# Reading a nanobody's interface with an HPt domain

The starting design is a nanobody of 116 residues, modelled against the helices of an HPt domain-containing protein from Tessaracoccus. Every structure and outcome here is a computer prediction, with no experimental check.

The target sequence: MSTVPVLDARVLGRLGDDLGDPVLLCTFVDRYADLLQSRIARVEHALAAHDLEDWHDAALSLRTSSAMAGAAALAELVSELQETVEENPLADVAWLCNDKLSSAILELKVLAEETNARLRAFVEGVTERTSRGQSPWSPA

The starting nanobody: EVKLVESGGGLVQPGGSLRLSCAASGSISRILVMGWYRQTPGKQRDLVADIILAGVIFYGDSVKGRFTISRDNTKNTVYLQMNSLKPEDTAVYYCYGQDLFGERYWGQGTQVTVSS

In silico complex, binder last:
């Protein structure tokens, strides 16, 4: 089990500094949170359909967007799933019944709910600090 | 219109080393992920390594401890140091970038061949 945080706010702080625009940062975060469950569903569907091209694209999209959003635990879990799929030669649908893959998908879905809750709280904090003329992502 | 240019591939003996480079140009201020995938003939593409803005790094299991990714943000260049190379590392290595909005960019690929 990984000990990485659910949300690494330092990643979001660095992104916000590079963007120089707290509204744009919040737009990105809100959009990521809105799409998260559907991105996990796409990953699940690609695995169930044995669609390796869609699997590759779906997993990459989920992992990299999660990493950019500071969703470190989710990104790590997707990386672990990628390694699992890479190590198992695909011969039939039997790996859909693999307890490790099923558990990983369930864990992604559960983690996504907590991840979104923390991201929404982050956006709320940015909005509040910005309206007071304070640094958007460096609480005092 | 981001453009990625790889270099540094070639032929090397088992146990040898290579260093790949990938330089990004164009509208690059929003390229936040850079990394490497490889394509082995007859197999699926697999993740080698990538690096995210805040220094978050991912490695594929088969390369952990042997490969090191790094990024020079002033040159918008990502590097892959490949040590202790094995014949199974033989592949075309593709540079990869992703921007804030999810747009993905791929290089043309550079051949790495590990053979006696």
């Amino acid at each position: 089990m990984s000990t990485v945080p659910v949300l690494d706010a330092r990643v979001l702080g660095r992104l916000g500094d590079d963007l120089g625009d707290p509204v744009l940062l919040c737009t990105f975060v809100d959009r990521y949170a809105d799409l998260l469950q559907s991105r996990i569903a796409r990953v699940e569907h690609a695995l169930a359909a044995h669609d390796l091209e869609d699997w590759h694209d779906a997993a990459l999209s989920l992992r990299t967007s999660s990493a950019m959003a500071g969703a470190a635990a989710l990104a790590e879990l997707v990386s672990e799933l990628q390694e699992t799929v890479e190590e198992n030669p695909l011969a039939d649908v039997a790996w859909l019944c693999n307890d490790k893959l099923s558990s990983a998908i369930l864990e992604l879905k559960v983690l996504a709910e907590e991840t979104n809750a923390r991201l929404r709280a982050f956006v709320e904090g940015v909005t509040e600090r910005t309206s007071r003329g304070q640094s958007p992502w460096s609480p005092a | 219109e981001v453009k990625l240019v790889e270099s540094g591939g070639g032929l090397v003996q088992p146990g040898g080393s290579l260093r790949l480079s990938c330089a990004a140009s164009g509208s690059i201020s929003r390229i936040l992920v850079m990394g490497w995938y490889r394509q082995t003939p007859g197999k699926q593409r697999d993740l080698v390594a990538d690096i995210i803005l805040a220094g978050v790094i991912f490695y594929g299991d088969s390369v952990k401890g042997r490969f090191t990714i790094s990024r020079d943000n002033t040159k918008n260049t990502v590097y892959l140091q490949m040590n202790s190379l094995k014949p199974e590392d033989t592949a075309v290595y593709y540079c990869y970038g992703q921007d804030l909005f999810g747009e993905r960019y791929w290089g043309q690929g550079t051949q790495v061949t590990v053979s006696s």

Residues are numbered sequentially along each chain, without an antibody numbering scheme.

The binder's CDR3 loop rests Leu100 on a hydrophobic patch formed by the target's Leu15, Leu19, Leu24 and Phe28. CDR1 and CDR2 cover the target's Met68, while framework residues reach its Leu52, His56 and Leu60. Salt bridges join binder Asp50 to target Arg63, binder Lys64 to target Glu83, and binder Arg104 to target Asp57.

Each round makes one or more replacements in the reference, the best design so far, and is judged against it.

## CDR2 and the hydrophobic patch

The first round combines Leu53→Pro, Val56→Arg and Phe58→Ser. Leu53 lies against the target's Leu15 and Asp18, Val56 grazes its Val11, and Phe58 covers its Arg63, Ala67, Ala75 and Ser79. Do these replacements weaken the interaction? No, predicted binding is essentially unaffected, and the reference stays.

Pro53 has no lasting contact, Arg56 brushes Ala67 and Ala75, and Ser58 just reaches Arg63. Elsewhere, binder Phe101 picks up target Thr27. The lost packing may be dispensable, or the changes may offset one another.

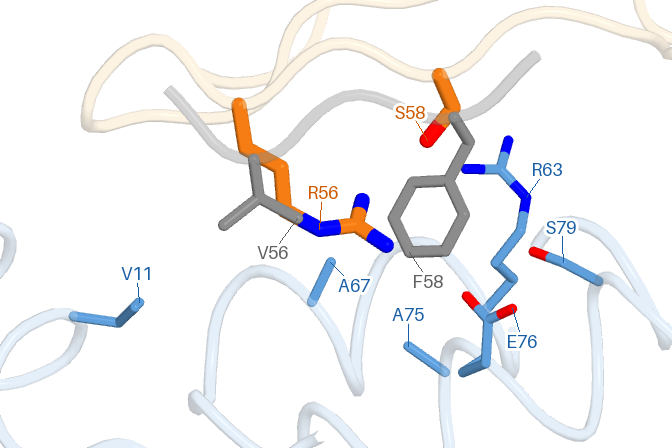
Phe58→Ser and Val56→Arg near target Val11, Arg63, Ala67, Ala75 and Ser79, with old side chains in gray, new ones in orange and target residues in blue. Only one of the repeated predictions is pictured each time, with dashes for its possible hydrogen bonds; the text follows the consensus of the predictions, so the two can differ.

Binder Ile52 sits against the target's Ala67 and Met68. Would Ile52→Leu make a stronger or a weaker candidate? Much weaker, the prediction suggests, with no reliable placement on the target. Leucine is just as large and hydrophobic, so shape is the likely issue: isoleucine branches next to the backbone, while leucine carries its bulk farther out.

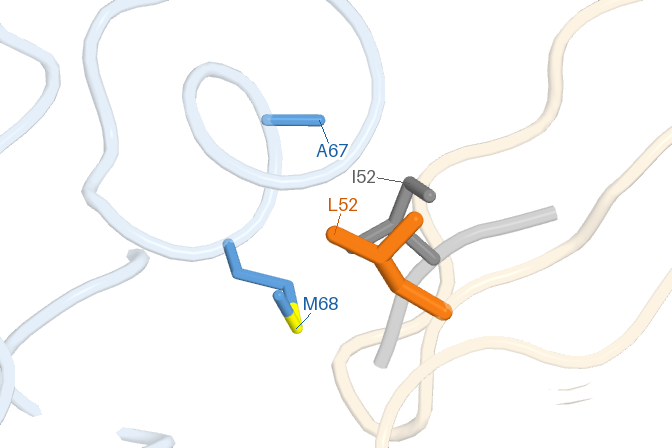
Ile52→Leu beside target Ala67 and Met68.

Leu100→Gln changes the binder residue resting on the target's Leu15, Leu19, Leu24 and Phe28. Would a colleague be right to expect poorer binding? Yes, far poorer in the model, which no longer settles on a convincing complex. Burying glutamine's amide among these hydrocarbon side chains would probably cost it hydrogen bonds to water and offer little in return.

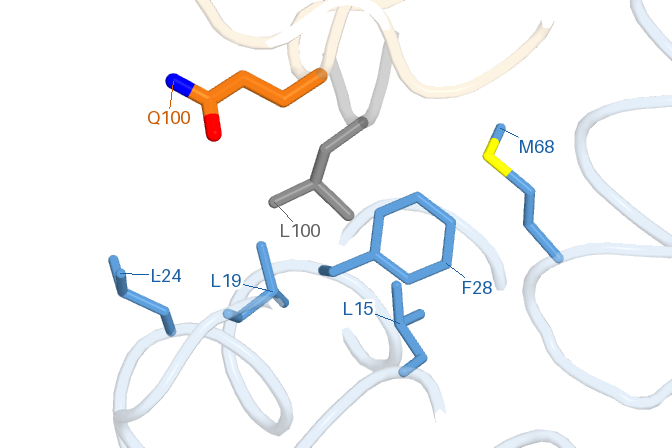
Leu100→Gln with target Leu15, Leu19, Leu24, Phe28 and Met68.

Binder Tyr59 only skims the target's Glu83. Does Tyr59→Asp weaken the interaction? Yes, the predicted loss is large, and the binder's position becomes uncertain. So light a contact does not explain this. The tyrosine may support the nanobody's own structure, or another negative charge may be unwelcome where binder Asp61 already lies near target Glu83 and Glu87.

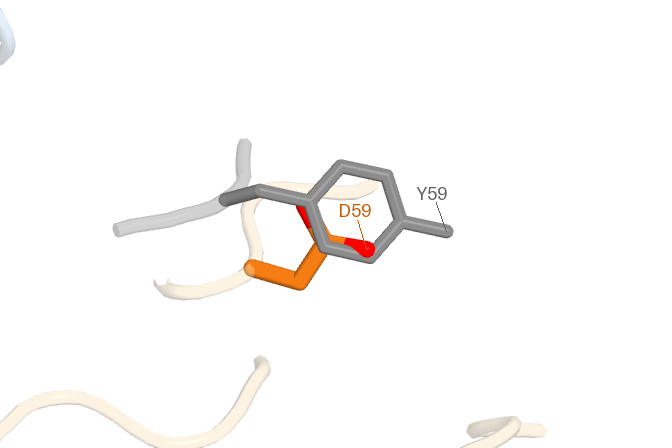
Tyr59→Asp, with no target residue close enough to be drawn.

## The middle of the interface

The next round brings together Leu32→Phe, Ile52→Val and Tyr96→Asn. Leu32 touches the target's Leu15 and Met68, Ile52 its Ala67 and Met68, and Tyr96 its Leu60. Is this variant a stronger or a weaker candidate? Neither: its predicted binding is about equal, so the reference is retained.

The binder does dock differently. Phe32 now occupies the patch at Leu19, Leu24 and Phe28, Val52 meets Leu15, and Asn96 makes no consistent contact. Valine shares isoleucine's early branch, which may help it fare better than leucine, but the companion replacements and the new pose prevent a clean comparison.

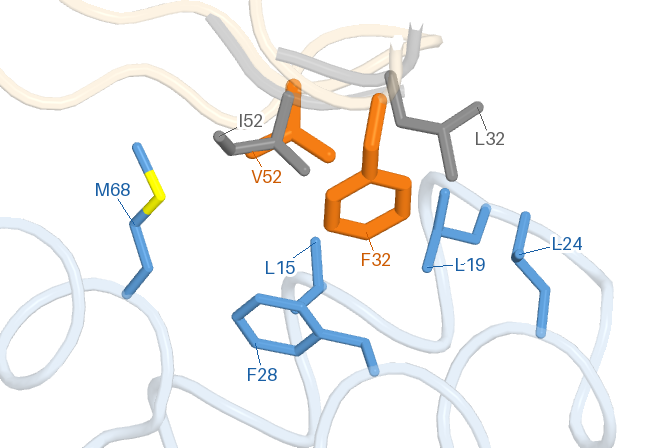
Leu32→Phe and Ile52→Val, with the old binder laid onto the new pose, near target Leu15, Leu19, Leu24, Phe28 and Met68.

Binder Gln98 forms a hydrogen bond with the target's Thr64. Is it fair to suspect that Gln98→Trp binds more poorly? Yes, it is predicted to be far worse, and no dependable binding arrangement emerges. Tryptophan's rigid double ring probably needs more room than this central site offers.

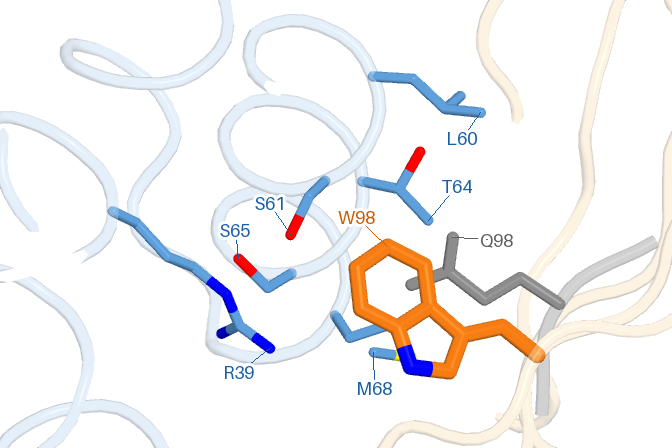
Gln98→Trp near target Leu60, Ser61, Thr64, Ser65 and Met68.

## The edge at Arg14 and Asp18

In CDR2, binder Ala54 rests against the target's Arg14. Does Ala54→Val weaken the interaction? No, the modelled interaction tightens, and this variant becomes the reference.

Val54 makes a backbone hydrogen bond to Arg14. Since valine's side chain cannot form hydrogen bonds, its contribution is probably indirect: the extra bulk may settle the loop where its backbone can meet the arginine.

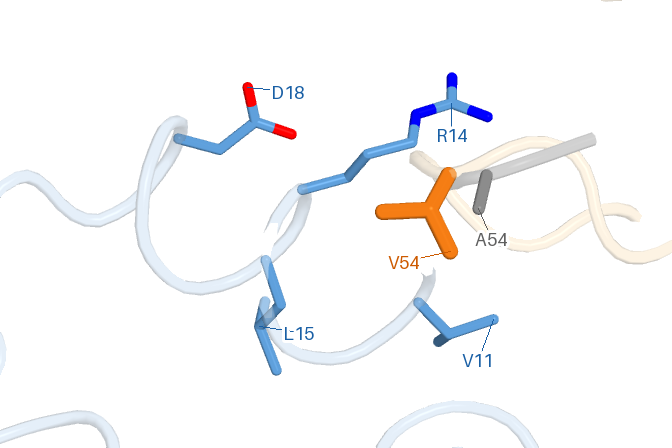
Ala54→Val near target Val11, Arg14, Leu15 and Asp18.

With Val54 in place, the neighboring Leu53 makes only glancing contact with the target's Arg14. Would Leu53→Lys give a stronger or a weaker candidate? Stronger, by prediction, and Lys53 joins Val54 in the new reference.

The lysine lies along the target's Asp18 and forms a salt bridge with it, while binder Phe101 gains contact with target Phe28. The leucine seems to have contributed little, consistent with proline being tolerated in the first round. Lysine likely helps by giving a nearby acid a partner.

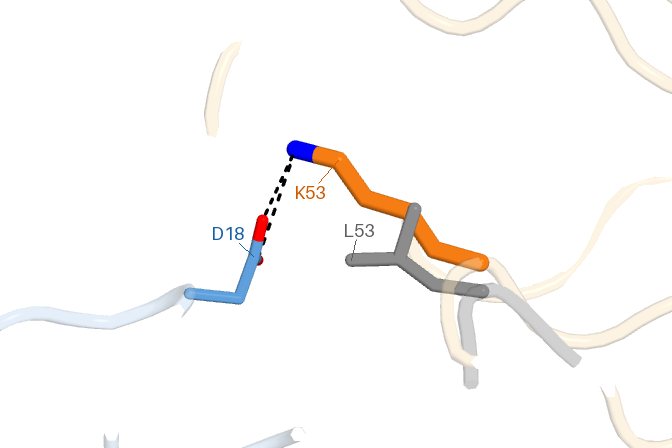
Leu53→Lys beside target Asp18.

## CDR3 and the charges around it

Gly102→Asp puts a side chain at a binder position with no regular target contact. Should we expect poorer binding? No, computed binding is comparable, and the replacement is not kept.

Asp102 forms a salt bridge with the target's Arg39, and binder Arg45 forms another with target Glu53, but Phe101 loses its contact with Phe28. The gains and loss may cancel, or the new charge pairs may simply be worth little.

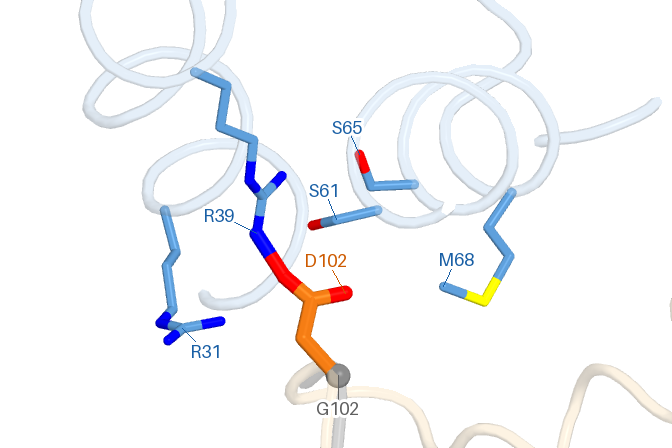
Gly102→Asp near target Arg31, Arg39, Ser61, Ser65 and Met68.

Binder Phe101 now packs against the target's Leu24, Phe28 and Arg31. Does Phe101→Glu weaken the interaction? Yes, sharply in the prediction, which yields no trustworthy docked structure. Glutamate could in principle pair with Arg31, but that apparently cannot make up for removing an aromatic ring and placing a charge beside Leu24 and Phe28.

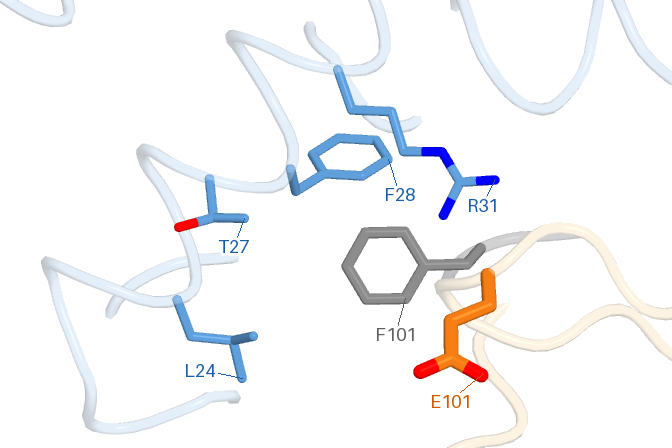
Phe101→Glu with target Leu24, Thr27, Phe28 and Arg31.

Back in CDR2, binder Asp50 holds a salt bridge to the target's Arg63. Would Asp50→Asn be a stronger or a weaker candidate? Far weaker, according to the model, which cannot place it with confidence. Asparagine keeps nearly the same shape and drops the charge, so the charge pairing itself is probably what matters.

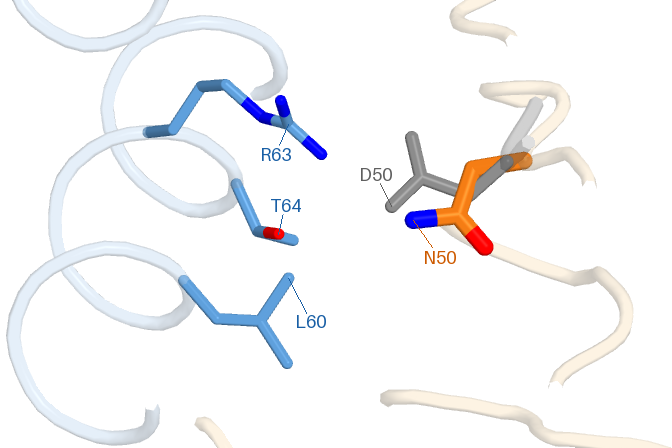
Asp50→Asn near target Leu60, Arg63 and Thr64.

Another round combines Arg30→Val, Leu100→Trp and Phe101→Met. Arg30 brushes the target's Leu19 and Leu24, Leu100 sits on its Leu19, Leu24 and Phe28, and Phe101 on its Leu24, Phe28 and Arg31. Is a colleague who expects poorer binding correct? Yes, predicted binding falls steeply, and the binder finds no clear resting place.

All the new residues are hydrophobic, so that property alone seems insufficient. Tryptophan may crowd the patch and methionine may cover it less well than a ring, though no single replacement can be blamed.

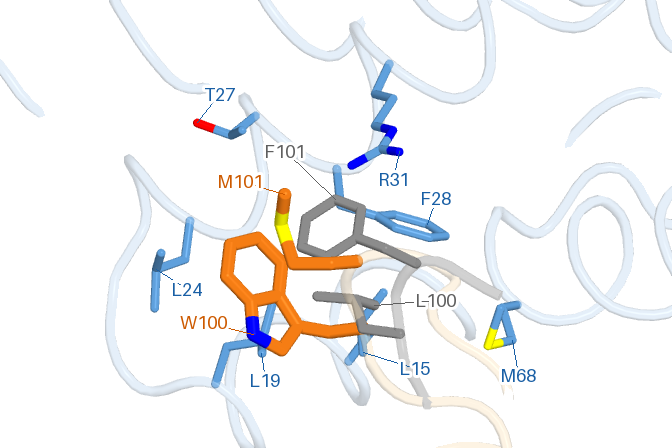
Leu100→Trp and Phe101→Met near target Leu15, Leu19, Leu24, Phe28 and Arg31.

Leu100→Met alters that same contact with the target's Leu19, Leu24 and Phe28, this time alone. Does it weaken the interaction? Yes, the model ranks it plainly lower, though the drop is smaller than with glutamine.

Met100 reaches the same residues, but neighboring Phe101 slips off Phe28. Leucine's compact, branched shape probably fits the patch and positions its neighbor better than methionine's flexible chain does.

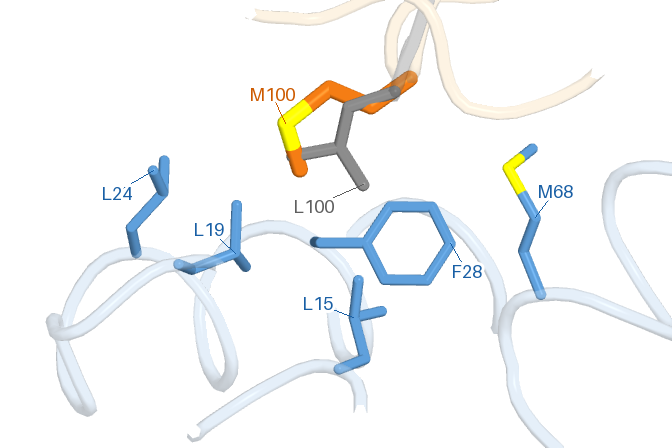
Leu100→Met with target Leu15, Leu19, Leu24, Phe28 and Met68.

## Around Leu60, Thr64 and Met68

Gln98→Ile returns to the binder residue that hydrogen bonds with the target's Thr64. Is the variant a stronger or a weaker candidate? Neither, as it appears equivalent in the prediction, and the reference keeps Gln98.

Ile98 packs against the target's Leu60 and Thr64, while binder Tyr37 loses touch with Leu60. Packing can apparently stand in for the hydrogen bond, which supports the idea that tryptophan's problem was its size.

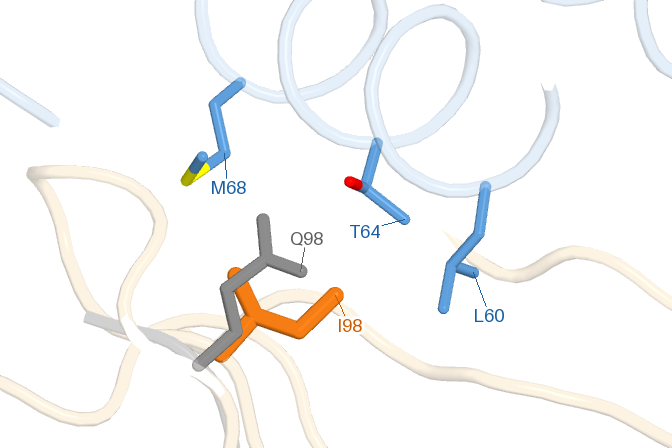
Gln98→Ile near target Leu60, Thr64 and Met68.

Now Ile28→Thr, Leu32→Gln and Tyr96→Trp arrive together. Ile28 has no persistent target contact, Leu32 leans on the target's Met68, and Tyr96 on its Leu60. Is it true that this variant binds more poorly? No, it is predicted to bind more strongly, and all three replacements enter the reference.

Thr28 still makes no regular contact. Gln32 stays against Met68 and adds a hydrogen bond to target Asp18, while Trp96 packs on Leu60. Binder Leu100 regains target Leu15, and Tyr37 loses Leu60. Glutamine plausibly suits this border between hydrophobic and charged surface, and a larger ring may cover Leu60 better, but the credit belongs to the combination.

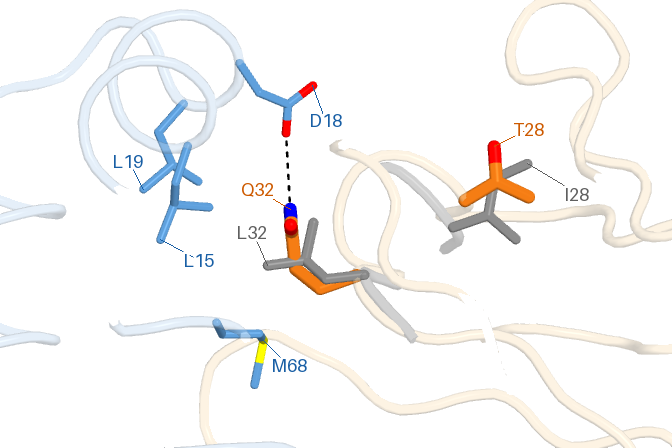
Leu32→Gln and Ile28→Thr, with target Leu15, Asp18, Leu19 and Met68.

In this updated reference, Gly102 still has no steady partner on the target. Does Gly102→Asp weaken the interaction here? No, predicted binding is again essentially unchanged, and glycine stays.

The salt bridge to the target's Arg39 reappears, this time without the loss at Phe28. That suggests the bridge itself adds little, perhaps because it barely repays the cost of drawing both charges away from water.

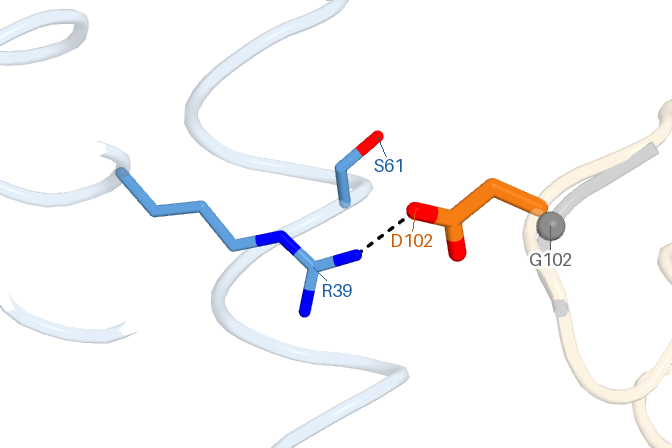
Gly102→Asp near target Arg39 and Ser61.

## What this target wants from a binder

The best design carries Ile28→Thr, Leu32→Gln, Leu53→Lys, Ala54→Val and Tyr96→Trp. It ranks far above the starting nanobody, and its interface is predicted with confidence.

Its sequence: EVKLVESGGGLVQPGGSLRLSCAASGSTSRIQVMGWYRQTPGKQRDLVADIIKVGVIFYGDSVKGRFTISRDNTKNTVYLQMNSLKPEDTAVYYCWGQDLFGERYWGQGTQVTVSS

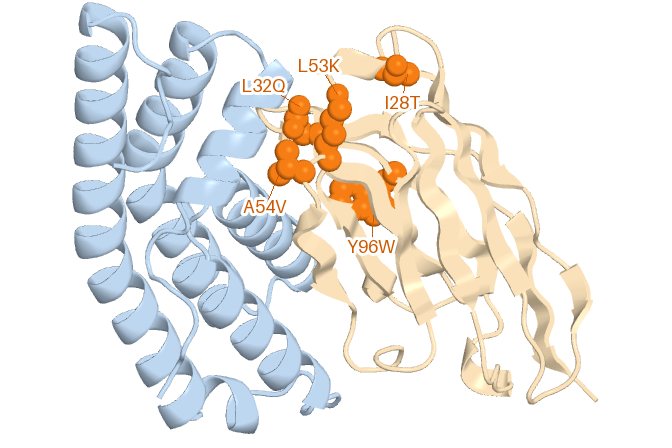
The whole final complex, with the target in pale blue, the binder in pale orange and the side chains that differ from the start as orange spheres.

The predictions favor closely fitted hydrophobic contacts: binder Leu100 on the target's Leu15, Leu19, Leu24 and Phe28, the ring of Phe101 beside it, and Ile52 against target Ala67 and Met68. They also favor a negative charge at binder position 50, facing target Arg63. Position 98 accepts a medium-sized side chain, either glutamine or isoleucine, against target Thr64.

At the edge, predicted binding benefits from binder Val54 at target Arg14 and binder Lys53 at target Asp18. Gln32, which also reaches Asp18, and Trp96, on target Leu60, are favored as part of a set with Thr28.

The predictions argue against glutamine or methionine at binder position 100, glutamate at 101, tryptophan at 98, leucine at 52, asparagine at 50 and aspartate at 59. They are indifferent to an added salt bridge with target Arg39. Overall, they favor preserving the fit on the hydrophobic patch and the charge pair at Arg63, then building contacts around Arg14 and Asp18.